# Side-chain swaps in a minibinder against a bacterial ABM domain-containing protein

The starting design was a 63-residue minibinder, modelled with its first strand paired against the C-terminal strand of a bacterial ABM domain-containing protein.

Target sequence: MKIINVELTVKPALEDDYEQFVSELVEHSAEEEGNISYDHFKKLNAAHEYEIIEHWKDQQAVANHNETAHFQKFLAHIEDYVTKPPVILRMDYTE

Starting binder sequence: EKEVTLNIEITAPGITDEQVRATIDQPISMAIQRQGRPVKSIEVKVRRDGDIVNIDIRIRFLN

The two are predicted to dock like this:
């Protein structure tokens, strides 16, 4: 099982546009065959901070996700919305 | 004897060793909860390369 956490700090003036922009990523990513879950959260106690939490069946599912149009669109534009580079945690859970 | 491995890659410019240690607590707790068994040992190896940190965790459980 592959788990990905992405922390994003969004420009205050762009939060509404950012939330609309990311909503397509979330919707289409959750429809991918190898996706277990794909959720977007706003942190209640940290202004303008968001987290995406992703669960994927395996590394192949992540590789397929990285090739999708909705991921490539996100990757191409996310830097316009954030004040610093996203913090990314990638984890392989093996049992 | 049961074993779980966690292989973690963190991409975070300027992340400190203290922040790395705090970050792995939740993954370890999640692994322990999923197994529902007493822990025998936890081994942690950390390797840093610029803004990227790789953490290899091996958790062994009692039967």
């Amino acid at each position: 099982m592959k788990i990905i956490n992405v922390e994003l700090t969004v420009k205050p003036a762009l939060e509404d546009d950012y939330e609309q922009f990311v909503s397509e990523l979330v919707e289409h990513s959750a429809e991918e065959e190898g996706n277990i879950s794909y959720d977007h959260f706003k942190k209640l106690n940290a202004a303008h901070e968001y987290e995406i939490i992703e669960h994927w069946k395996d590394q192949q599912a992540v590789a397929n996700h990285n090739e999708t149009a909705h991921f490539q669109k996100f990757l191409a534009h996310i830097e316009d919305y954030v004040t610093k580079p996203p913090v990314i945690l990638r984890m392989d859970y093996t049992e | 004897e049961k074993e779980v491995t966690l292989n973690i890659e963190i991409t975070a410019p300027g992340i400190t060793d203290e922040q790395v240690r705090a970050t792995i607590d939740q993954p370890i707790s999640m692994a322990i909860q999923r197994q529902g068994r007493p822990v025998k040992s936890i081994e942690v190896k950390v390797r840093r390369d610029g803004d990227i940190v790789n953490i290899d965790i091996r958790i062994r459980f009692l039967n």

Binder residues Thr5, Asn7, Glu9 and Thr11 formed backbone hydrogen bonds with target Thr94, Asp92, Arg90 and Ile88, respectively. The alternating binder residues Val4, Leu6, Ile8 and Ile10, followed by Ala12 in a loop, lay along target Tyr93, Met91, Leu89 and Val87. The binder's first helix added contacts with target Met91, Tyr93 and Glu95 through Pro27, Met30, Arg34 and Gln35.

All structures and effects on binding were computed predictions, not measurements. Each variant was made from, and compared with, the parent sequence, meaning the best design at that point.

## 1. N7M and E9R

In the binder's first strand, Asn7 paired with the backbone of target Asp92, while Glu9 held target Arg90 by a backbone hydrogen bond and a salt bridge. The double swap underperformed in silico, and no reliable bound arrangement emerged. Placing arginine opposite Arg90 may have turned attraction into repulsion, although the share due to N7M could not be separated.

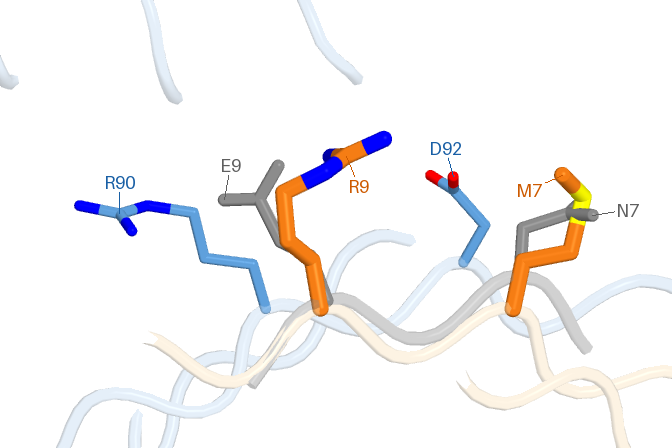
E9R and N7M beside target Arg90 and Asp92, with old side chains in gray, new ones in orange and target residues in blue. Throughout, dashed lines are the polar contacts of just the one model drawn; the text counts only contacts that most of the models share.

## 2. P27S

Pro27, in the binder's first helix, rested against target Met91. Serine here was predicted to be strongly beneficial, and P27S was carried forward. Ser27 itself only grazed Met91, but contacts appeared elsewhere: binder Met30 reached target Met91, binder Arg34 met target Met1, and binder Lys2 formed a salt bridge with target Glu95. Proline constrains the backbone and cannot donate a helical hydrogen bond, so its removal plausibly let the helix settle better against the target.

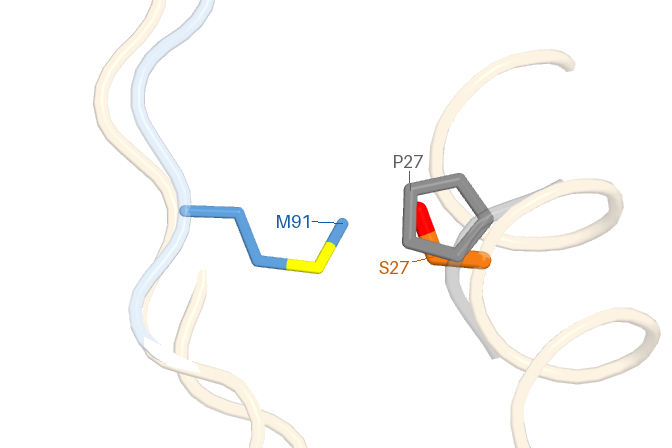
P27S shown with target Met91.

## 3. E9Q and R34V

In the new parent sequence, binder Glu9 paired with the backbone of target Arg90, and helix residue Arg34 lay against target Met1 and Tyr93. This variant underperformed by a wide margin in silico. Gln9 kept the backbone bond, whereas Val34 merely brushed Tyr93, and binder Met30 lost target Met91. The contacts suggested that valine was too short to replace arginine, though the loss of charge at position 9 may also have mattered.

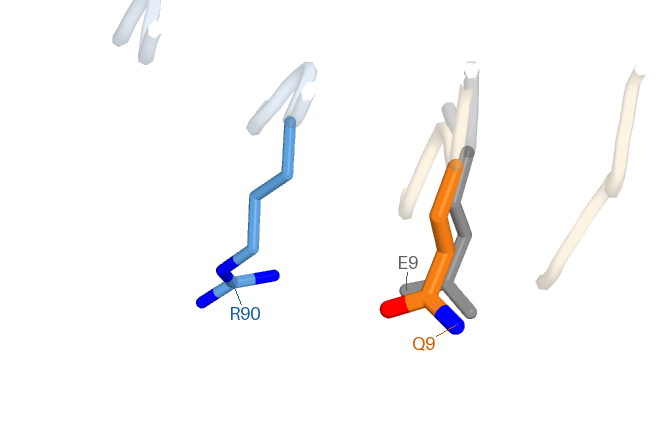
E9Q opposite target Arg90.

## 4. T11I and M30S

Binder Thr11 shared a backbone hydrogen bond with target Ile88, and Met30 extended from the helix onto target Met91 and Tyr93. Together the swaps were predicted to be deleterious. Ile11 preserved the strand pairing, but Ser30 had no lasting contact with the target, and binder Arg34 left target Met1. A small polar side chain probably could not cover the nonpolar patch that methionine had occupied.

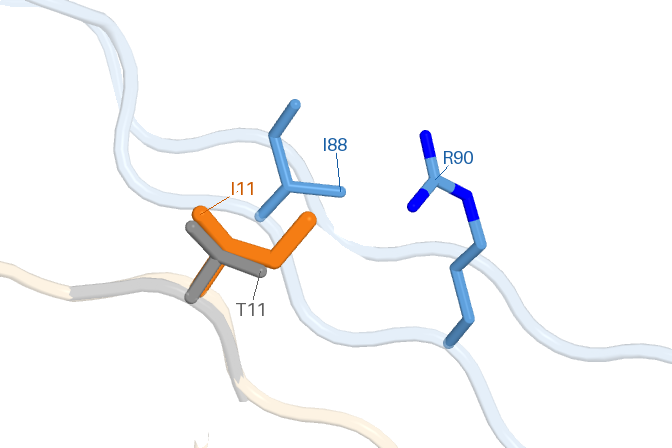
T11I near target Ile88 and Arg90.

## 5. A31W

Ala31, on the binder helix, made only glancing contact with target Tyr93. With tryptophan in its place, the design underperformed severely in silico. The binder could no longer be placed on the target with confidence, perhaps because the indole ring needed more room than existed between the helix and Tyr93.

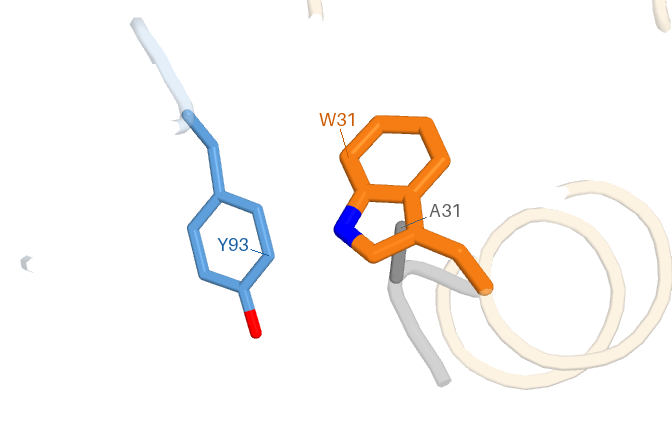
A31W next to target Tyr93.

## 6. A12S and R34K

Binder Ala12 sat against target Val87 in the loop after the first strand, and binder Arg34 spanned target Met1 and Tyr93. The predicted effect of the pair was deleterious. Ser12 still touched Val87, while Lys34 retained only Tyr93. Positive charge alone may not have replaced arginine's reach and flat guanidinium group, or a hydroxyl may have been unwelcome beside the nonpolar Val87.

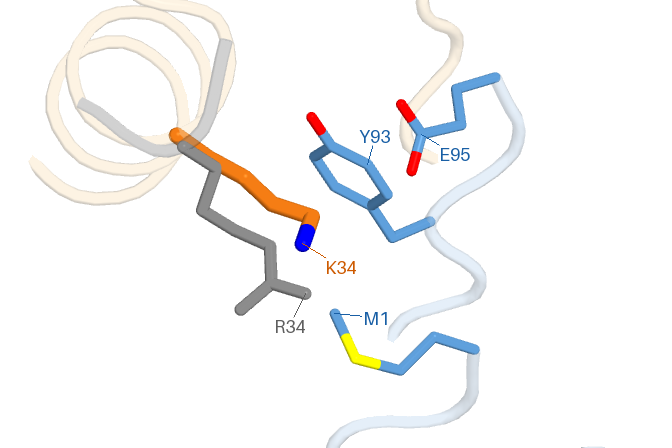
R34K among target Met1, Tyr93 and Glu95.

## 7. V4E and E9R

On the binder strand, Val4 contacted target Tyr93 and Glu95, and Glu9 paired with target Arg90. The combination was predicted to be strongly deleterious and yielded no dependable model of the complex. Each swap would have brought like charges together, binder Glu4 near Glu95 and binder Arg9 near Arg90, which offered a likely explanation.

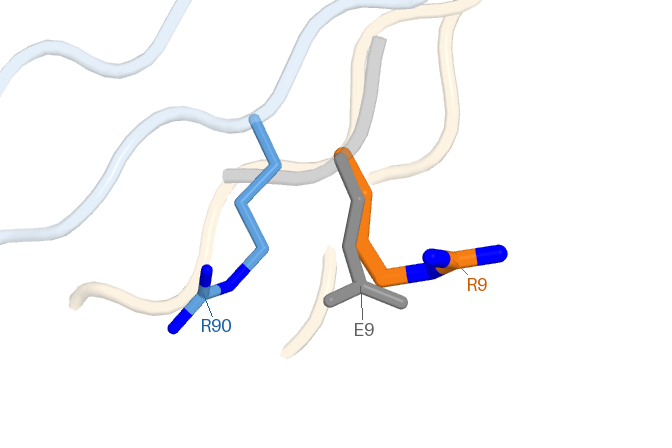
E9R and target Arg90, with the variant superimposed on the earlier design's pose.

## 8. M30L

Binder Met30, which bridged target Met91 and Tyr93, was exchanged on its own for leucine. The variant underperformed the parent sequence in silico. Leu30 only skimmed target Ile3 and Met91, and a new contact between binder Leu6 and Met91 did not compensate. Hydrophobicity therefore seemed insufficient here, and the longer, unbranched methionine probably reached a surface that leucine could not.

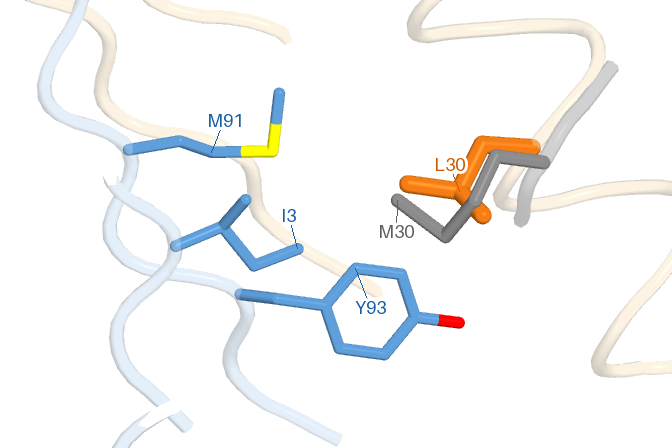
M30L with target Ile3, Met91 and Tyr93.

## 9. M30I and Q35K

Both swaps lay in the binder helix, where Met30 covered target Met91 and Tyr93 and Gln35 hydrogen-bonded to target Tyr93 and Glu95. In silico, the variant underperformed greatly. Lys35 formed a salt bridge with Glu95 and binder Ala31 closed on Tyr93, but binder Lys2 lost its own bridge to Glu95. Ile30 made no persistent contact, and binder Arg34 parted from target Met1. The new ion pair may simply have displaced an existing one while the helix lost packing.

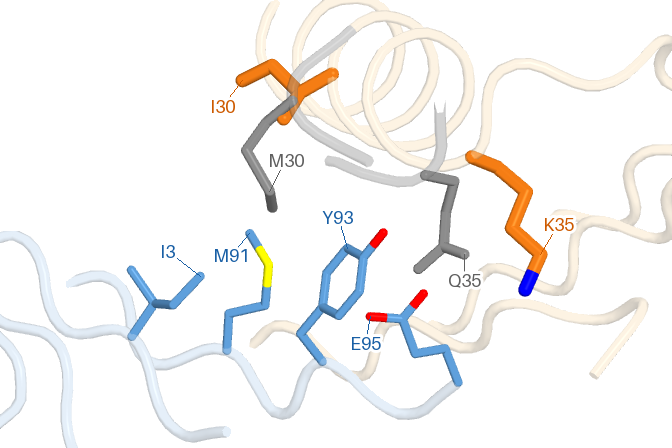
Q35K and M30I alongside target Ile3, Met91, Tyr93 and Glu95.

## 10. E3H and R37L

Glu3, early in the binder strand, lightly touched target Thr94 and Glu95, while the binder loop residue Arg37 had no consistent target partner. This variant outperformed the parent sequence in silico, and both swaps were carried forward with P27S. His3 and Leu37 stayed as peripheral as their predecessors, so the contacts did not explain the gain. Removing a negative charge near Glu95 may have helped, but neither swap was tested alone.

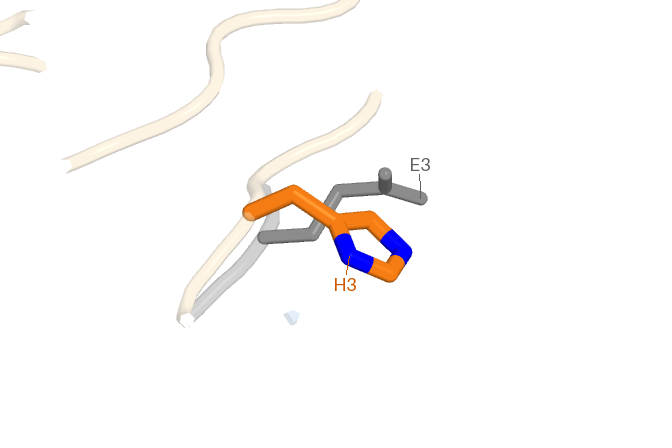
E3H, with no target residue near enough to be drawn.

## 11. A31I

Isoleucine replaced binder Ala31, which still lay at the fringe of target Tyr93. The swap was predicted to be deleterious. Ile31 remained marginal to Tyr93, and the surrounding contacts shifted: binder Val4 and Arg34 engaged target Glu95, and binder Leu6 gained target Met91, but binder Met30 lost Met91 and Arg34 lost target Met1. The added bulk probably nudged the helix out of position.

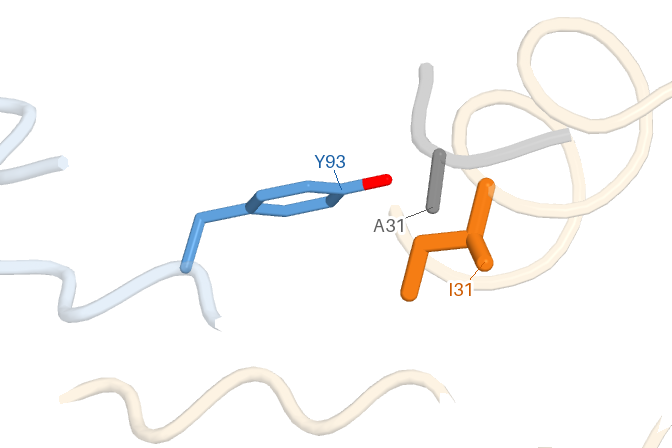
A31I beside target Tyr93.

## 12. M30A and A31L

Of these neighbours on the binder helix, Met30 leaned on target Met91 and Tyr93, whereas Ala31 scarcely reached Tyr93. Swapping both had a large deleterious effect in the prediction. Leu31 now pressed against Tyr93, but Ala30 had no stable target contact. Binder Arg34 traded target Met1 for a hydrogen bond to Tyr93, and binder Val4 and Leu6 picked up target Glu95 and Met91, respectively. Bulk at position 31 apparently could not stand in for bulk at position 30.

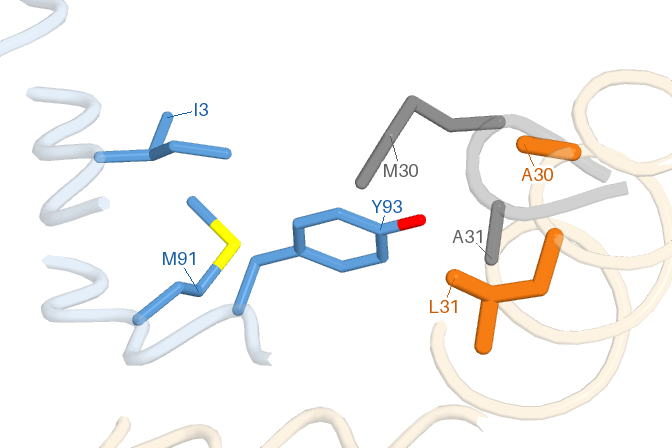
M30A and A31L facing target Ile3, Met91 and Tyr93.

## 13. E9P

In this parent sequence, binder Glu9 made both a backbone hydrogen bond and a salt bridge with target Arg90. The proline variant underperformed drastically in silico, and its placement on the target was uncertain. Proline lacks both the amide hydrogen used in strand pairing and a negative charge, so it probably disrupted both interactions.

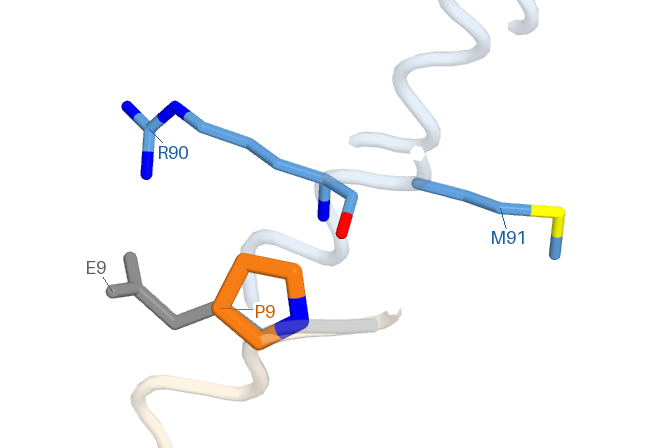
E9P near target Arg90 and Met91, with the variant overlaid on the earlier design's pose.

## 14. L6F and Q35I

Binder Leu6 met target Tyr93 from the strand, and Gln35 hydrogen-bonded to target Tyr93 and Glu95 from the helix. These swaps were predicted to be highly deleterious. Phe6 touched both target Met91 and Tyr93, while Ile35 lay against Glu95 without hydrogen bonds. Binder Arg34 gained a salt bridge to Glu95 but lost target Met1, and binder Met30 lost Met91. Crowding by the ring and removal of the glutamine amide were both plausible causes.

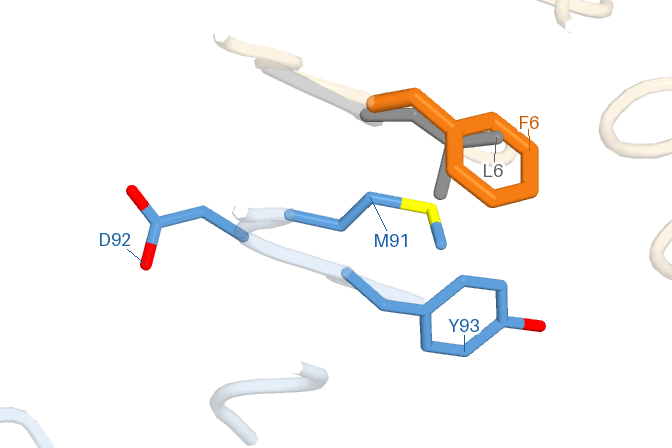
L6F against target Met91, Asp92 and Tyr93.

## 15. T11W

Thr11, at the end of the binder's first strand, paired with target Ile88. Tryptophan was predicted to be neutral, and the parent sequence was retained. Trp11 made the same backbone hydrogen bond, suggesting that this position contributed mainly through its main chain and had room for a large side chain.

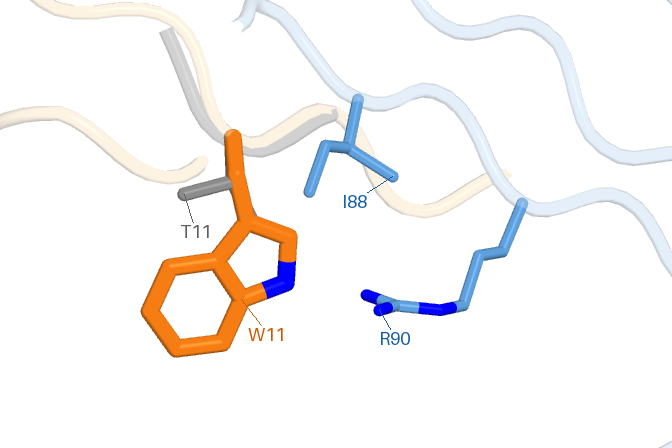
T11W with target Ile88 and Arg90.

## 16. I8F and I10F

Binder Ile8 nestled against target Leu89 and Met91, and binder Ile10 also contacted Leu89. The doubly aromatic variant underperformed heavily in silico, with no trustworthy bound structure. Two rigid rings may have overfilled this nonpolar stretch, and the strand also lost two β-branched residues well suited to an extended backbone.

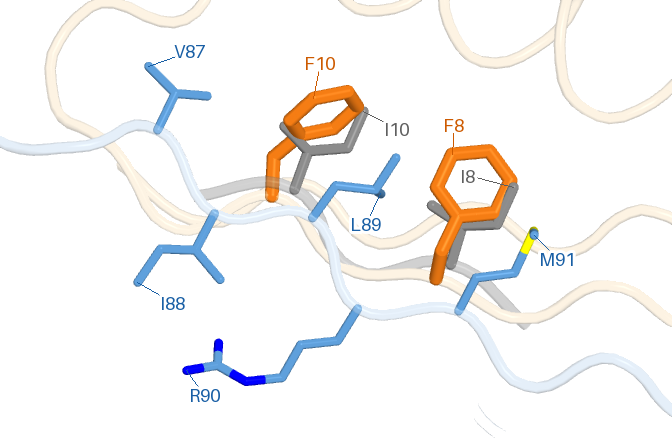
I8F and I10F along target Val87, Ile88, Leu89, Arg90 and Met91.

## 17. A31V and D51N

Binder Ala31 had only a faint contact with target Tyr93, and Asp51, in a binder loop, had no sustained contact with the target. The prediction for this pair was strongly deleterious. Val31 settled onto Tyr93 and Asn51 stayed uninvolved, while binder Met30 and Arg34 lost target Met1's neighbourhood in part: Met30 no longer touched target Met91, nor Arg34 Met1. The same losses had accompanied A31I, pointing to displacement of the helix, although an effect of D51N was not excluded.

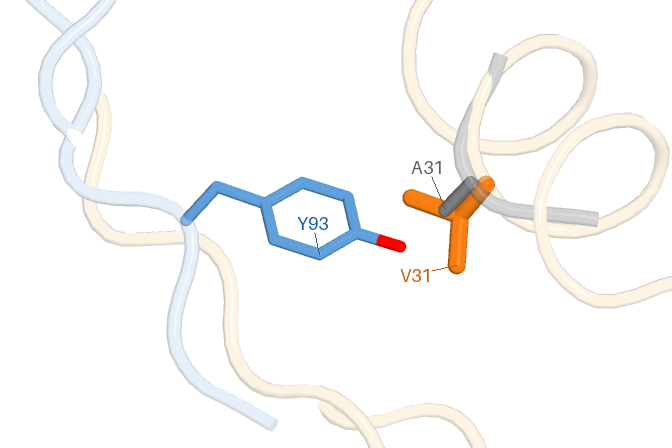
A31V adjacent to target Tyr93.

## 18. L6I

Binder Leu6, which abutted target Tyr93, was replaced by its isomer isoleucine. Despite the unchanged size, the variant underperformed in silico. Ile6 contacted target Met91 as well as Tyr93, but binder Met30 again lost Met91 and binder Arg34 lost target Met1. As with the L6F-containing variant, the strand may have gained its contact at the expense of the helix.

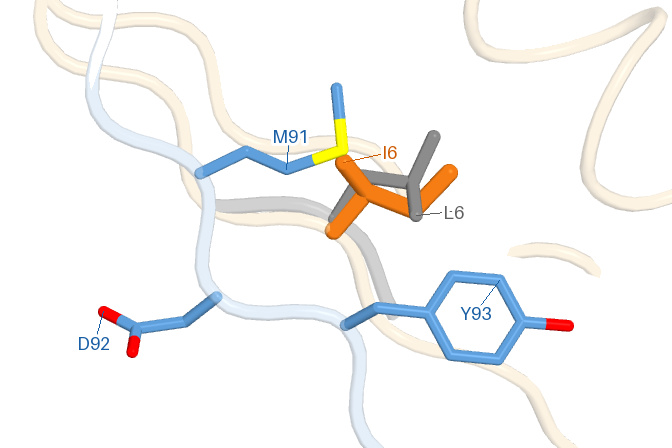
L6I shown with target Met91, Asp92 and Tyr93.

## 19. E9R and T11Y

Binder Glu9 and Thr11 paired with the backbones of target Arg90 and Ile88, and Glu9 also formed a salt bridge with Arg90. The double swap was predicted to be deleterious. Both backbone bonds survived, but the salt bridge did not. Because position 11 had tolerated tryptophan, the charge reversal was the likelier cause, in keeping with the other variants containing E9R.

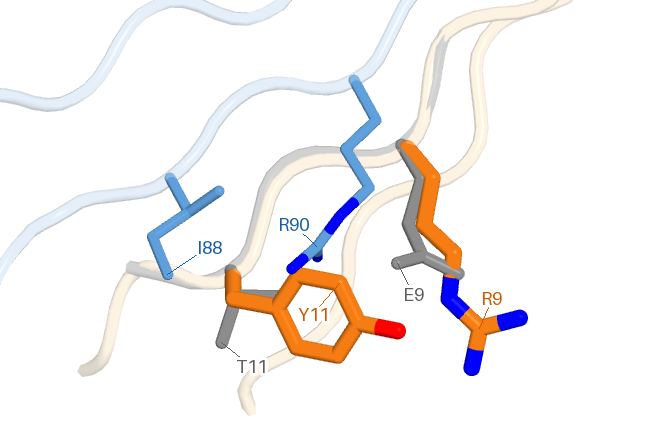
T11Y and E9R across from target Ile88 and Arg90.

## Final design and what the predictions favored

The best design was variant 10, which carried E3H, P27S and R37L and outperformed the starting design by a wide margin in silico. Its interface was predicted with confidence.

Final binder sequence: EKHVTLNIEITAPGITDEQVRATIDQSISMAIQRQGLPVKSIEVKVRRDGDIVNIDIRIRFLN

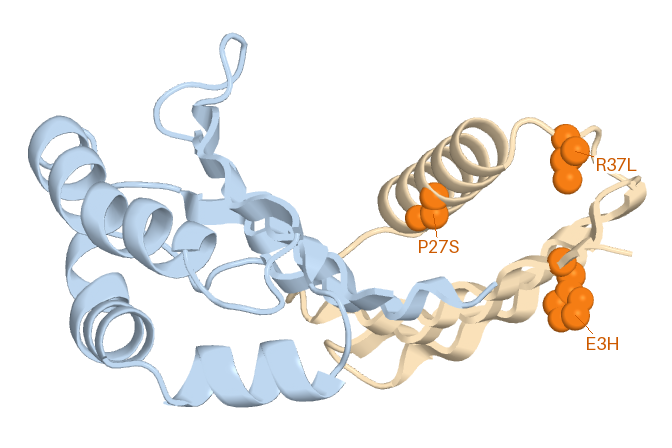
The whole final complex, with the target in pale blue, the binder in pale orange and the side chains changed by E3H, P27S and R37L as orange spheres.

The predictions favored a binder strand whose positions 5, 7, 9 and 11 paired with the target backbone between Ile88 and Thr94. Its packing face did best with the original aliphatic residues, Val4, Leu6, Ile8 and Ile10, although only Leu6 was varied alone. Glutamate was preferred at binder position 9, opposite target Arg90, while position 11 accepted a large aromatic residue without benefit. His3 and Leu37 were favored as a pair, for reasons the contacts did not reveal.

On the binder helix, the predictions favored serine over proline at 27, a long flexible methionine at 30 for target Met91 and Tyr93, and a small alanine at 31. Evidence from double swaps also supported arginine at 34, reaching target Met1 and Tyr93, and glutamine at 35, hydrogen-bonding to target Tyr93 and Glu95. They disfavored proline in the paired strand, like charges facing target Arg90 or Glu95, aromatic rings on the strand's packing face and added bulk at position 31. No variant that drew binder Met30 from target Met91, or binder Arg34 from target Met1, was predicted to bind better, whatever contacts it gained in exchange.